# Tuning an antibody against the endonuclease VapC

The target is the tRNA(fMet)-specific endonuclease VapC from Planctomycetota.

Target sequence: MNAIDTNILIYAVDTEEPEKSAKAIELLRRLSTEPVPLIVPWQVAVEFLACLRRWENAKRISRSQSQRYLAEFLMPMPIVHPSTKVLQASLELSSRHSLSHWDSLLLAACIEAGVQSLYSEDMSHGGTYDSVQIVNPFC

Starting antibody Fv, numbered sequentially along each chain: VH: QITLKESGPTLVKPTQTLTLTCTFSGFLLNHWGLGISWIRQPPGKALEWLASINYQDKKYNNPSLKSRLTVTKDTSKNQVVLTMTNMDPVDTATYYCARFLIVQIINLPDAIWGQGTLVTVSS VL: DIQMTQSPSSLSTSVGDRVTITCRASQDIVNYLAWYQQKPGKAPKLLIYAASNLYSGVASRFSGSGSGTDFTFTISSLQPEDVATYFCQQYESYSWTFGQGTKLEIK

Here is the predicted structure of the unmutated complex.
Amino acid sequence: MNAIDTNILIYAVDTEEPEKSAKAIELLRRLSTEPVPLIVPWQVAVEFLACLRRWENAKRISRSQSQRYLAEFLMPMPIVHPSTKVLQASLELSSRHSLSHWDSLLLAACIEAGVQSLYSEDMSHGGTYDSVQIVNPFC
Amino acid sequence: QITLKESGPTLVKPTQTLTLTCTFSGFLLNHWGLGISWIRQPPGKALEWLASINYQDKKYNNPSLKSRLTVTKDTSKNQVVLTMTNMDPVDTATYYCARFLIVQIINLPDAIWGQGTLVTVSS
Amino acid sequence: DIQMTQSPSSLSTSVGDRVTITCRASQDIVNYLAWYQQKPGKAPKLLIYAASNLYSGVASRFSGSGSGTDFTFTISSLQPEDVATYFCQQYESYSWTFGQGTKLEIK
């Protein structure tokens, strides 16, 4: 399976970052048409929702636009929920790899879901954590 | 390699029901944002969108054709079926199926078309 | 329905010439506009999406511009293989509509 990090979803809808937006949209097009399934980790979905709320509160987008992004973009995506075992697994990953709290949780959820490639701007390109390879689509 | 192929009758009499099958390969219709659309082109005229069905079984029909259209899918056979009732000579056209990747809110269009099949409606 | 009006309906010009085709929408479609190439007896091929974005694998001599209601498609230097019908499509709504096409010929 392929998974995407939160910044991919944010860039896809970010009118203030046109270059990264175009690359994120092209990545979503490619990953959606490949035989390998695309999934969205639950943590990524809730972080994107938090971004929509921040933009709405800042008046960058309207309430109606925020509701459309939720209903037409985020909710239809193949979102995967972690089990409680991810909590313990994230602590073990953090210890072994000196990862941040949220990155350890994301990687633990990806490992549990059977993700082989995680597309992320913020993690080291080409890095491997257990069975998960990090791919930076912007480099 | 991605392919779509339209199959069905090439000649239909007025008032009959047309059934066309789109058989596709090289992708799975269960991935996010994917859909199959039916589009027709009368000889020498513009393309006309007929109906669409997406990965979540959501269906869209051209309102100008009212309830004449039914679209269904069978993901186990990699097939999408269009049914069009009460055919008339004005419905003579080349019928295409196409895979679309349309998430309008982020402006993400993609389209791969089948080769088309000519359907003639005459006595 | 959103009506798409395309101009000209046909065009005959020489290899190497610049070609310009316009498309006008009956209402604001922002940049939800695509351009297609259709050769005789063949299915349409997507060239341009989002009014100005070149589809993957499409030659750089093709370009698009515009937003709102007025859109332009350009071939910077016409090649023999560009003989085809070109048309626009709006996808601002799920009720897609197409321009009537521009038949492009070489003198």

Every structure and every shift in binding described here is computed, not measured.

## Mutant 1: heavy H31->S / light Y55->E

Heavy H31, in CDR-H1, hydrogen-bonds to the backbone of target S32 and E34 and rests against P35. Light Y55, in CDR-L2, grazes target R29. What happens when they become serine and glutamate?

Prediction: Computed binding goes down, so the starting design remains the incumbent. The mutant has no reliable pose, and either mutation could be responsible.

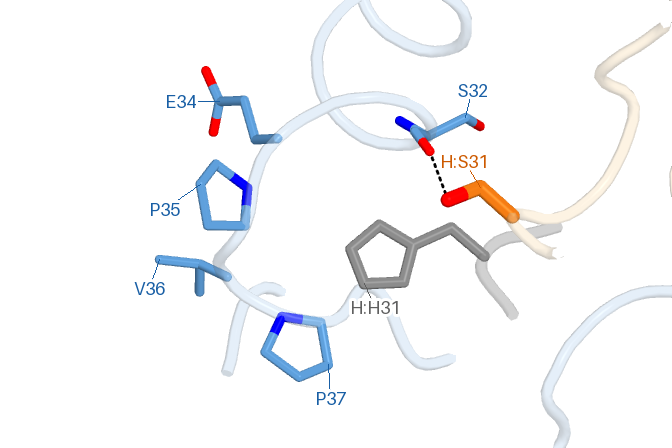
Heavy H31->S beside target S32, E34 and P35, with the old side chain gray, the new one orange and target residues blue. Here and below, any dashes link polar atoms that lie close in one sampled model; the text counts only contacts that most of the models share.

## Mutant 2: heavy H31->Q / heavy D110->Y

Heavy H31 bonds to the target backbone, while heavy D110, in CDR-H3, forms a salt bridge with target R29. How do glutamine and tyrosine compare?

Prediction: Predicted affinity is far lower, and the placement is uncertain. Tyrosine cannot supply the charge that pairs with arginine, a likely cost, though losing the histidine may also matter.

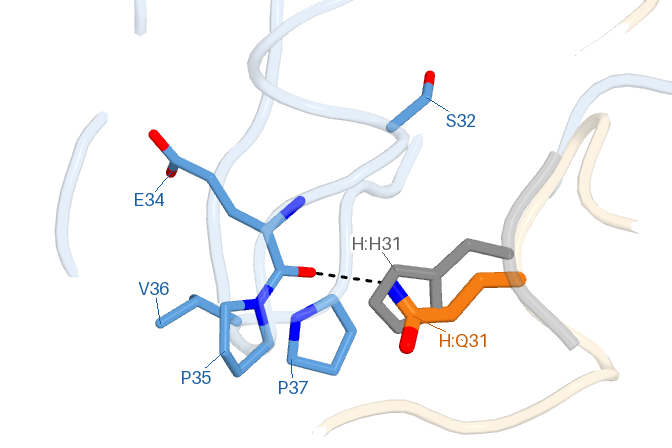
Heavy H31->Q near target S32, E34 and P35.

## Mutant 3: heavy H31->S

What if heavy H31, with its bonds to target S32 and E34, becomes serine while everything else stays fixed?

Prediction: This mutation alone sends computed binding down. No dependable structure emerges, but serine is plausibly too short to make the histidine's backbone bonds.

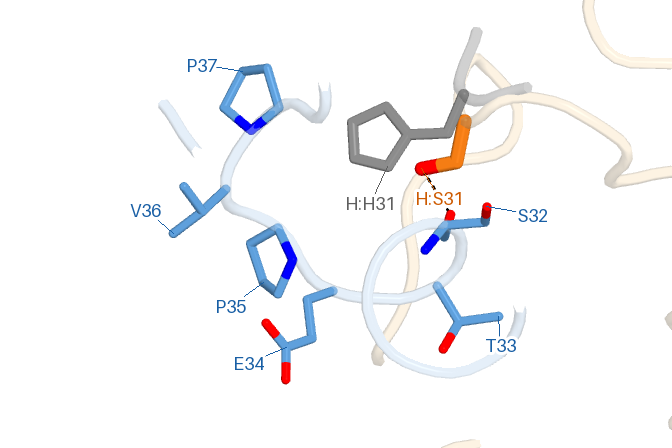
Heavy H31->S alongside target S32 through P37.

## Mutant 4: heavy I105->Y / heavy P109->W

In CDR-H3, heavy I105 lies against helical target residues R68, Y69 and F73, while heavy P109 makes no lasting target contact. What do aromatic side chains do here?

Prediction: Computed binding goes up, and this mutant becomes the incumbent. Heavy Y105 keeps target R68 and Y69 but loses F73, and heavy W109 only brushes target R29. Elsewhere, light Y49 gains a hydrogen bond to target E26, and light Y55 to target R29. Heavy H31 releases target E34 and P35, and heavy Y55 loses its bond to the target P76 backbone. The gain may reflect a shift toward light-chain contacts, with neither mutation isolated as the cause.

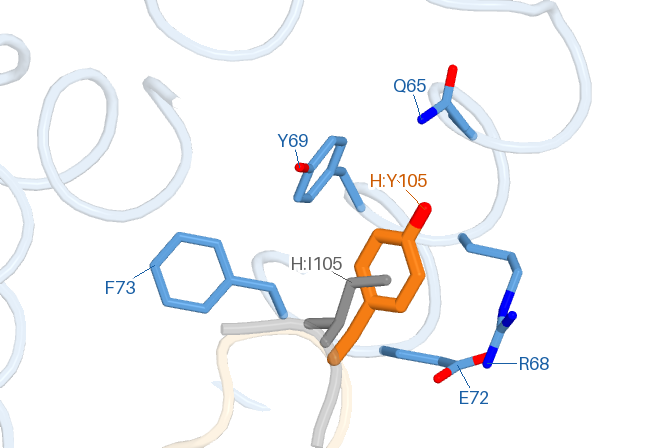
Heavy I105->Y beside target R68, Y69 and F73.

## Mutant 5: heavy H31->A / light Y55->E

Heavy H31 now only skims target S32, P37 and L38, while light Y55 hydrogen-bonds to target R29. How do alanine and glutamate fare?

Prediction: Predicted affinity is about the same, and the incumbent stays. Heavy A31 grazes target S32, light E55 forms a salt bridge with target R29, and the heavy W109 backbone bonds to that arginine too. Exchanging a ring and its hydrogen bond for a charge pair may be an even trade in this setting.

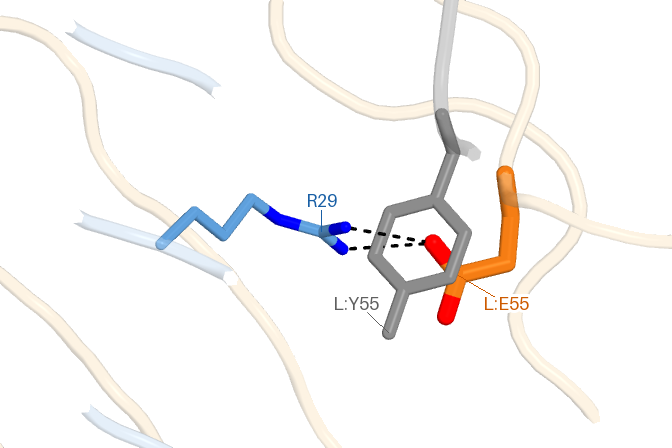
Light Y55->E next to target R29.

## Mutant 6: heavy V103->I / heavy D110->F

Heavy V103 lightly touches target E72 and F73, and heavy D110 pairs with target R29. What follows from larger, nonpolar side chains at both positions?

Prediction: Computed binding goes down sharply, with no trustworthy pose. As in mutant 2, a ring replaces the aspartate, which suggests that the salt bridge matters. Both cases include another mutation, however.

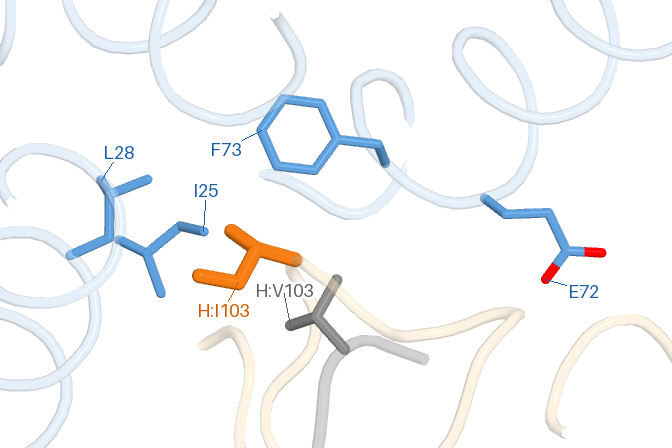
Heavy V103->I near target I25, L28, E72 and F73.

## Mutant 7: heavy Y105->K / light Y49->L

Heavy Y105 leans on target R68 and Y69. Light Y49, a framework residue, bonds to target E26 and lies against R29. What changes with lysine and leucine?

Prediction: Computed binding holds roughly steady, and neither mutation is kept. Heavy K105 touches target Y69 but brings its positive charge near R68. Light L49 makes no stable contact, and light Y55 loses its hydrogen bond to target R29. Although heavy L101 gains target T33, these mostly unfavorable changes do not explain the tie.

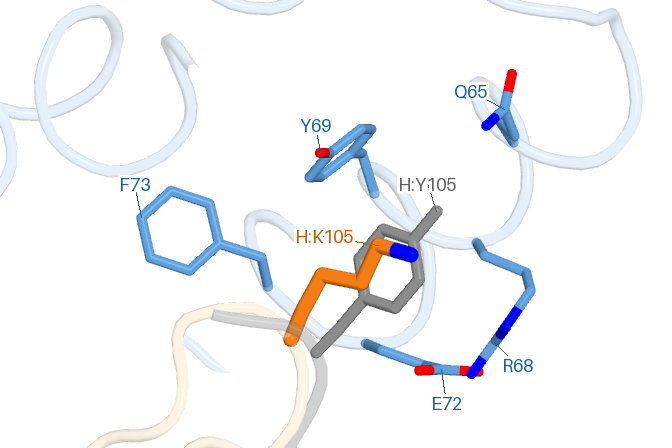
Heavy Y105->K beside target R68 and Y69.

## Mutant 8: heavy I106->W

Heavy I106 sits against target F73. How does tryptophan suit this hydrophobic contact?

Prediction: The mutant's predicted affinity is much lower, and it cannot be placed with confidence. The likely reason is shape: tryptophan is largely nonpolar too, but its broad, rigid rings may not fit where isoleucine does.

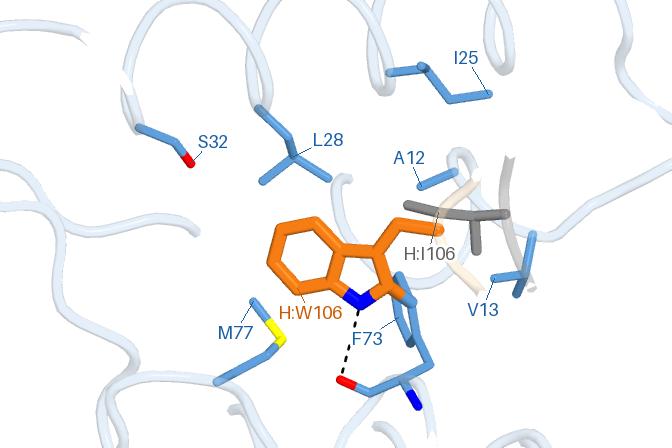
Heavy I106->W among target I25, L28, F73 and M77.

## Mutant 9: heavy Y105->I / light Y55->E

Heavy Y105 contacts target R68 and Y69, and light Y55 bonds to target R29. What if isoleucine returns and glutamate comes in, with heavy W109 still present?

Prediction: Computed binding goes up by a large margin, making this the incumbent. Heavy I105 nestles against target R68, Y69, E72 and F73, and light E55 forms a salt bridge with target R29. The heavy W109 backbone bonds to that arginine and heavy W32 reaches target L28, while heavy L108 leaves target I25. The same bridge brings no net gain in mutant 5, so the benefit may come from the isoleucine's fit or from the combination.

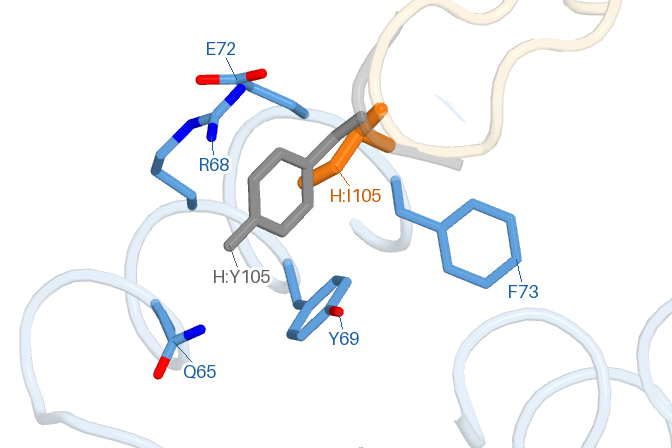
Heavy Y105->I against target R68, Y69, E72 and F73.

## Mutant 10: heavy H31->A / heavy I105->V

Heavy H31 now rests on target P37, and heavy I105 spans target R68, Y69, E72 and F73. What does trimming both do?

Prediction: Predicted affinity is essentially unchanged, so the incumbent stands. Heavy A31 brushes target S32. Heavy V105 loses target F73, but heavy V103 picks it up, suggesting that the loop can compensate for a slightly smaller hydrophobic residue.

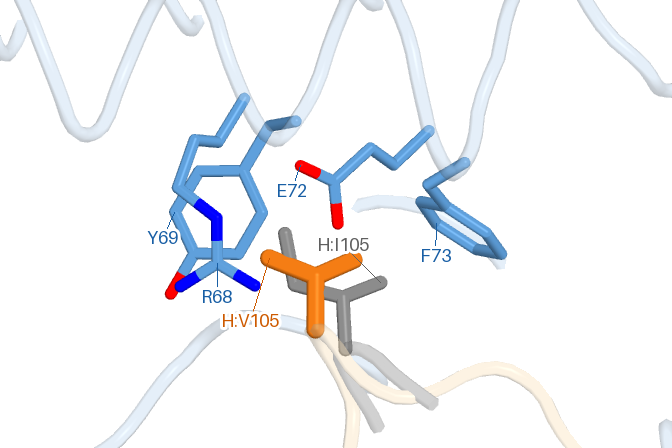
Heavy I105->V near target R68, Y69, E72 and F73.

## Mutant 11: heavy H31->W / heavy I105->N

With heavy H31 on target P37 and heavy I105 on the target helix around Y69, what comes of tryptophan and asparagine instead?

Prediction: Computed binding goes down steeply. Heavy W31 presses against target L28, S32 and L38, while heavy N105 retains only target Y69. A polar amide probably covers this aromatic patch poorly, though the bulky tryptophan may also disturb the fit.

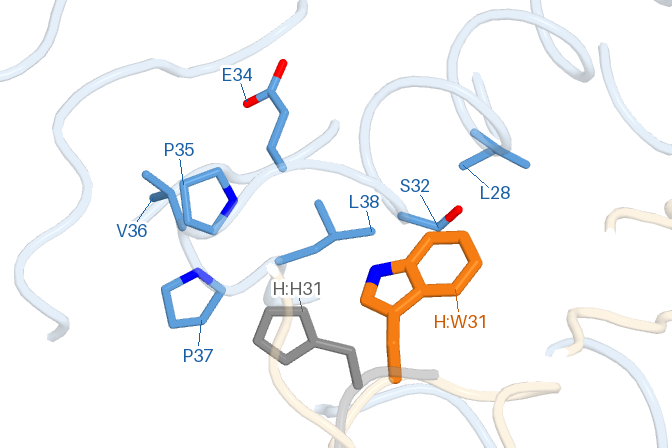
Heavy H31->W beside target L28, S32, P37 and L38.

## Mutant 12: heavy H31->S

In the incumbent, heavy H31 lies against target P37. How does serine fare in this background?

Prediction: Predicted affinity is higher, and the mutant takes over as incumbent. Heavy S31 scarcely reaches target S32, but heavy L28 now settles against target P35 and P37, and heavy L108 regains target I25. Mutant 3 has the same mutation and the opposite outcome. There the histidine has backbone bonds to lose. Here they are already gone, so a smaller residue may let its neighbors approach.

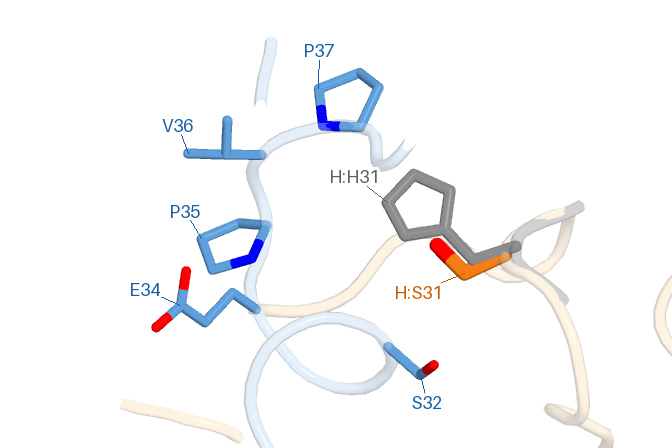
Heavy H31->S near target S32, P35 and P37.

## Mutant 13: light V30->S

Light V30, in CDR-L1, has no persistent contact with the target. What does a small polar residue do there?

Prediction: Computed binding stays level, and the mutation is not carried forward. Serine makes no lasting contact either, so the position probably lies outside the interface.

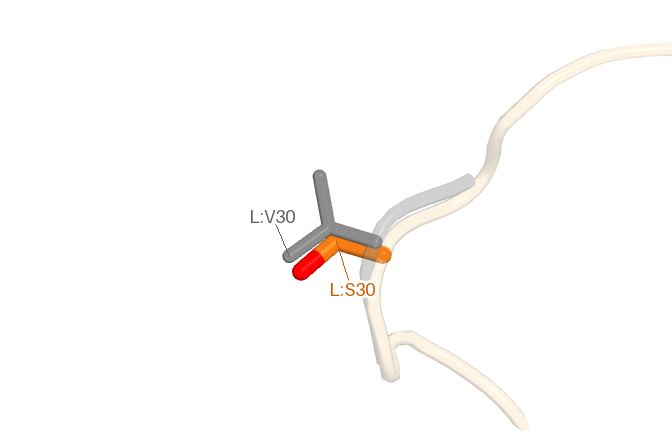
Light V30->S, with no target residue close enough to draw.

## Mutant 14: heavy L34->R / heavy I105->V

Heavy L34 touches target T33, and heavy I105 covers target R68, Y69, E72 and F73. Where do arginine and valine leave the design?

Prediction: Predicted affinity is much the same, leaving the incumbent in place. Heavy R34 hydrogen-bonds to the target S32 backbone, and heavy R99 to target T33. Meanwhile, heavy V105 gives up target F73, and heavy L28 lifts off target P35 and P37. The new bonds may simply offset the lost packing.

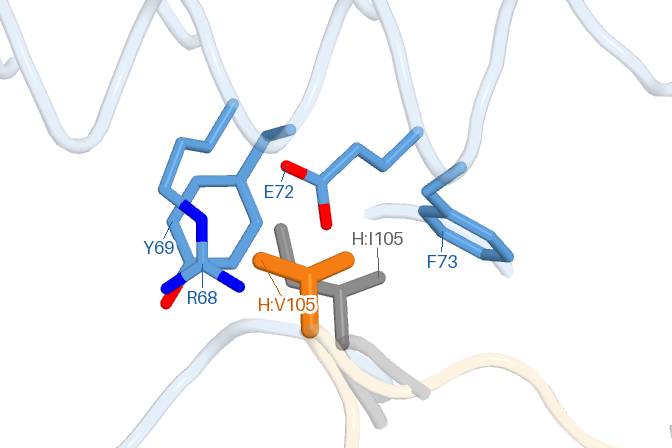
Heavy I105->V beside target R68, Y69, E72 and F73.

## Mutant 15: heavy F27->H

Heavy F27 makes glancing contact with target T33 and P35. What is the effect of a smaller, more polar ring?

Prediction: Computed binding goes down, and the incumbent remains. Heavy H27 skims target P35 and P37. New hydrogen bonds reach the target backbone elsewhere, but heavy L101 loses target R29 and S32, and heavy I105 loses target E72. The phenylalanine may therefore help position the loops.

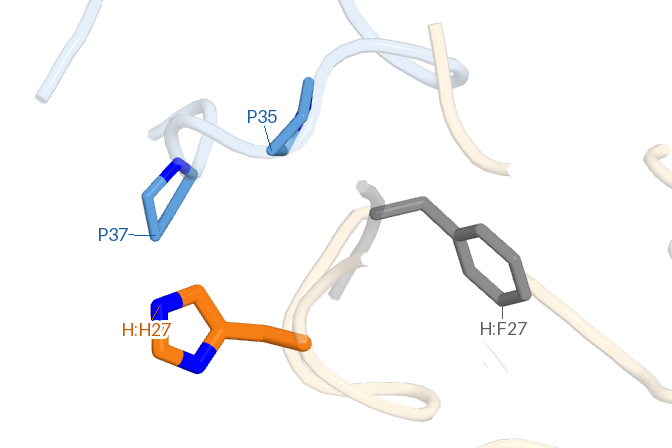
Heavy F27->H near target P35 and P37, with the old binder laid onto the new pose.

## Heavy H31->S / heavy P109->W / light Y55->E

Mutant 12 ranks best overall, with predicted affinity far higher than the starting design's and a confidently modelled interface.

Final sequence: VH: QITLKESGPTLVKPTQTLTLTCTFSGFLLNSWGLGISWIRQPPGKALEWLASINYQDKKYNNPSLKSRLTVTKDTSKNQVVLTMTNMDPVDTATYYCARFLIVQIINLWDAIWGQGTLVTVSS VL: DIQMTQSPSSLSTSVGDRVTITCRASQDIVNYLAWYQQKPGKAPKLLIYAASNLESGVASRFSGSGSGTDFTFTISSLQPEDVATYFCQQYESYSWTFGQGTKLEIK

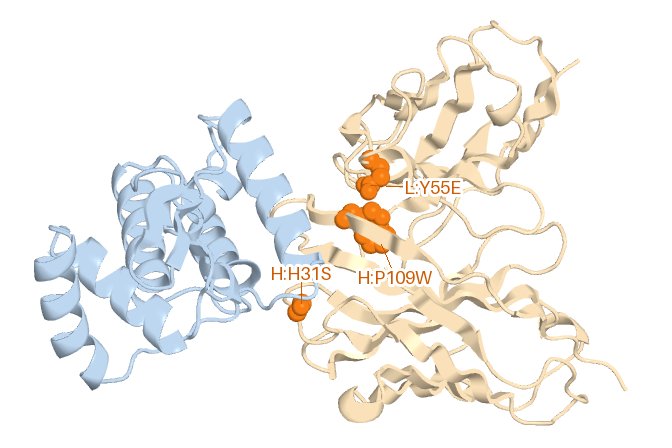
The whole final complex, with the target pale blue, the binder pale orange and side chains that differ from the start as orange spheres.

## What this target wants

The predictions favor negative charge around target R29, supplied by heavy D110 and light E55. The heavy W109 backbone bonds to the same arginine, and heavy L101 and L108 lie against it. Light Y49 bonds to target E26, although mutant 7 suggests that bond is dispensable.

Around target F73, they favor branched hydrophobic residues: isoleucine at heavy 105, where valine appears tolerated, and isoleucine at heavy 106. The aromatic heavy W32 extends this packing across target P76, M77 and P78. Once the other retained mutations are present, serine is preferred to histidine at heavy 31, with nonpolar heavy L28 covering target P35 through P37.

The predictions argue against tryptophan at heavy 106 and histidine at heavy 27. On the evidence of paired mutations, they also disfavor aromatic replacements for heavy D110, and tryptophan at heavy 31 combined with asparagine at heavy 105.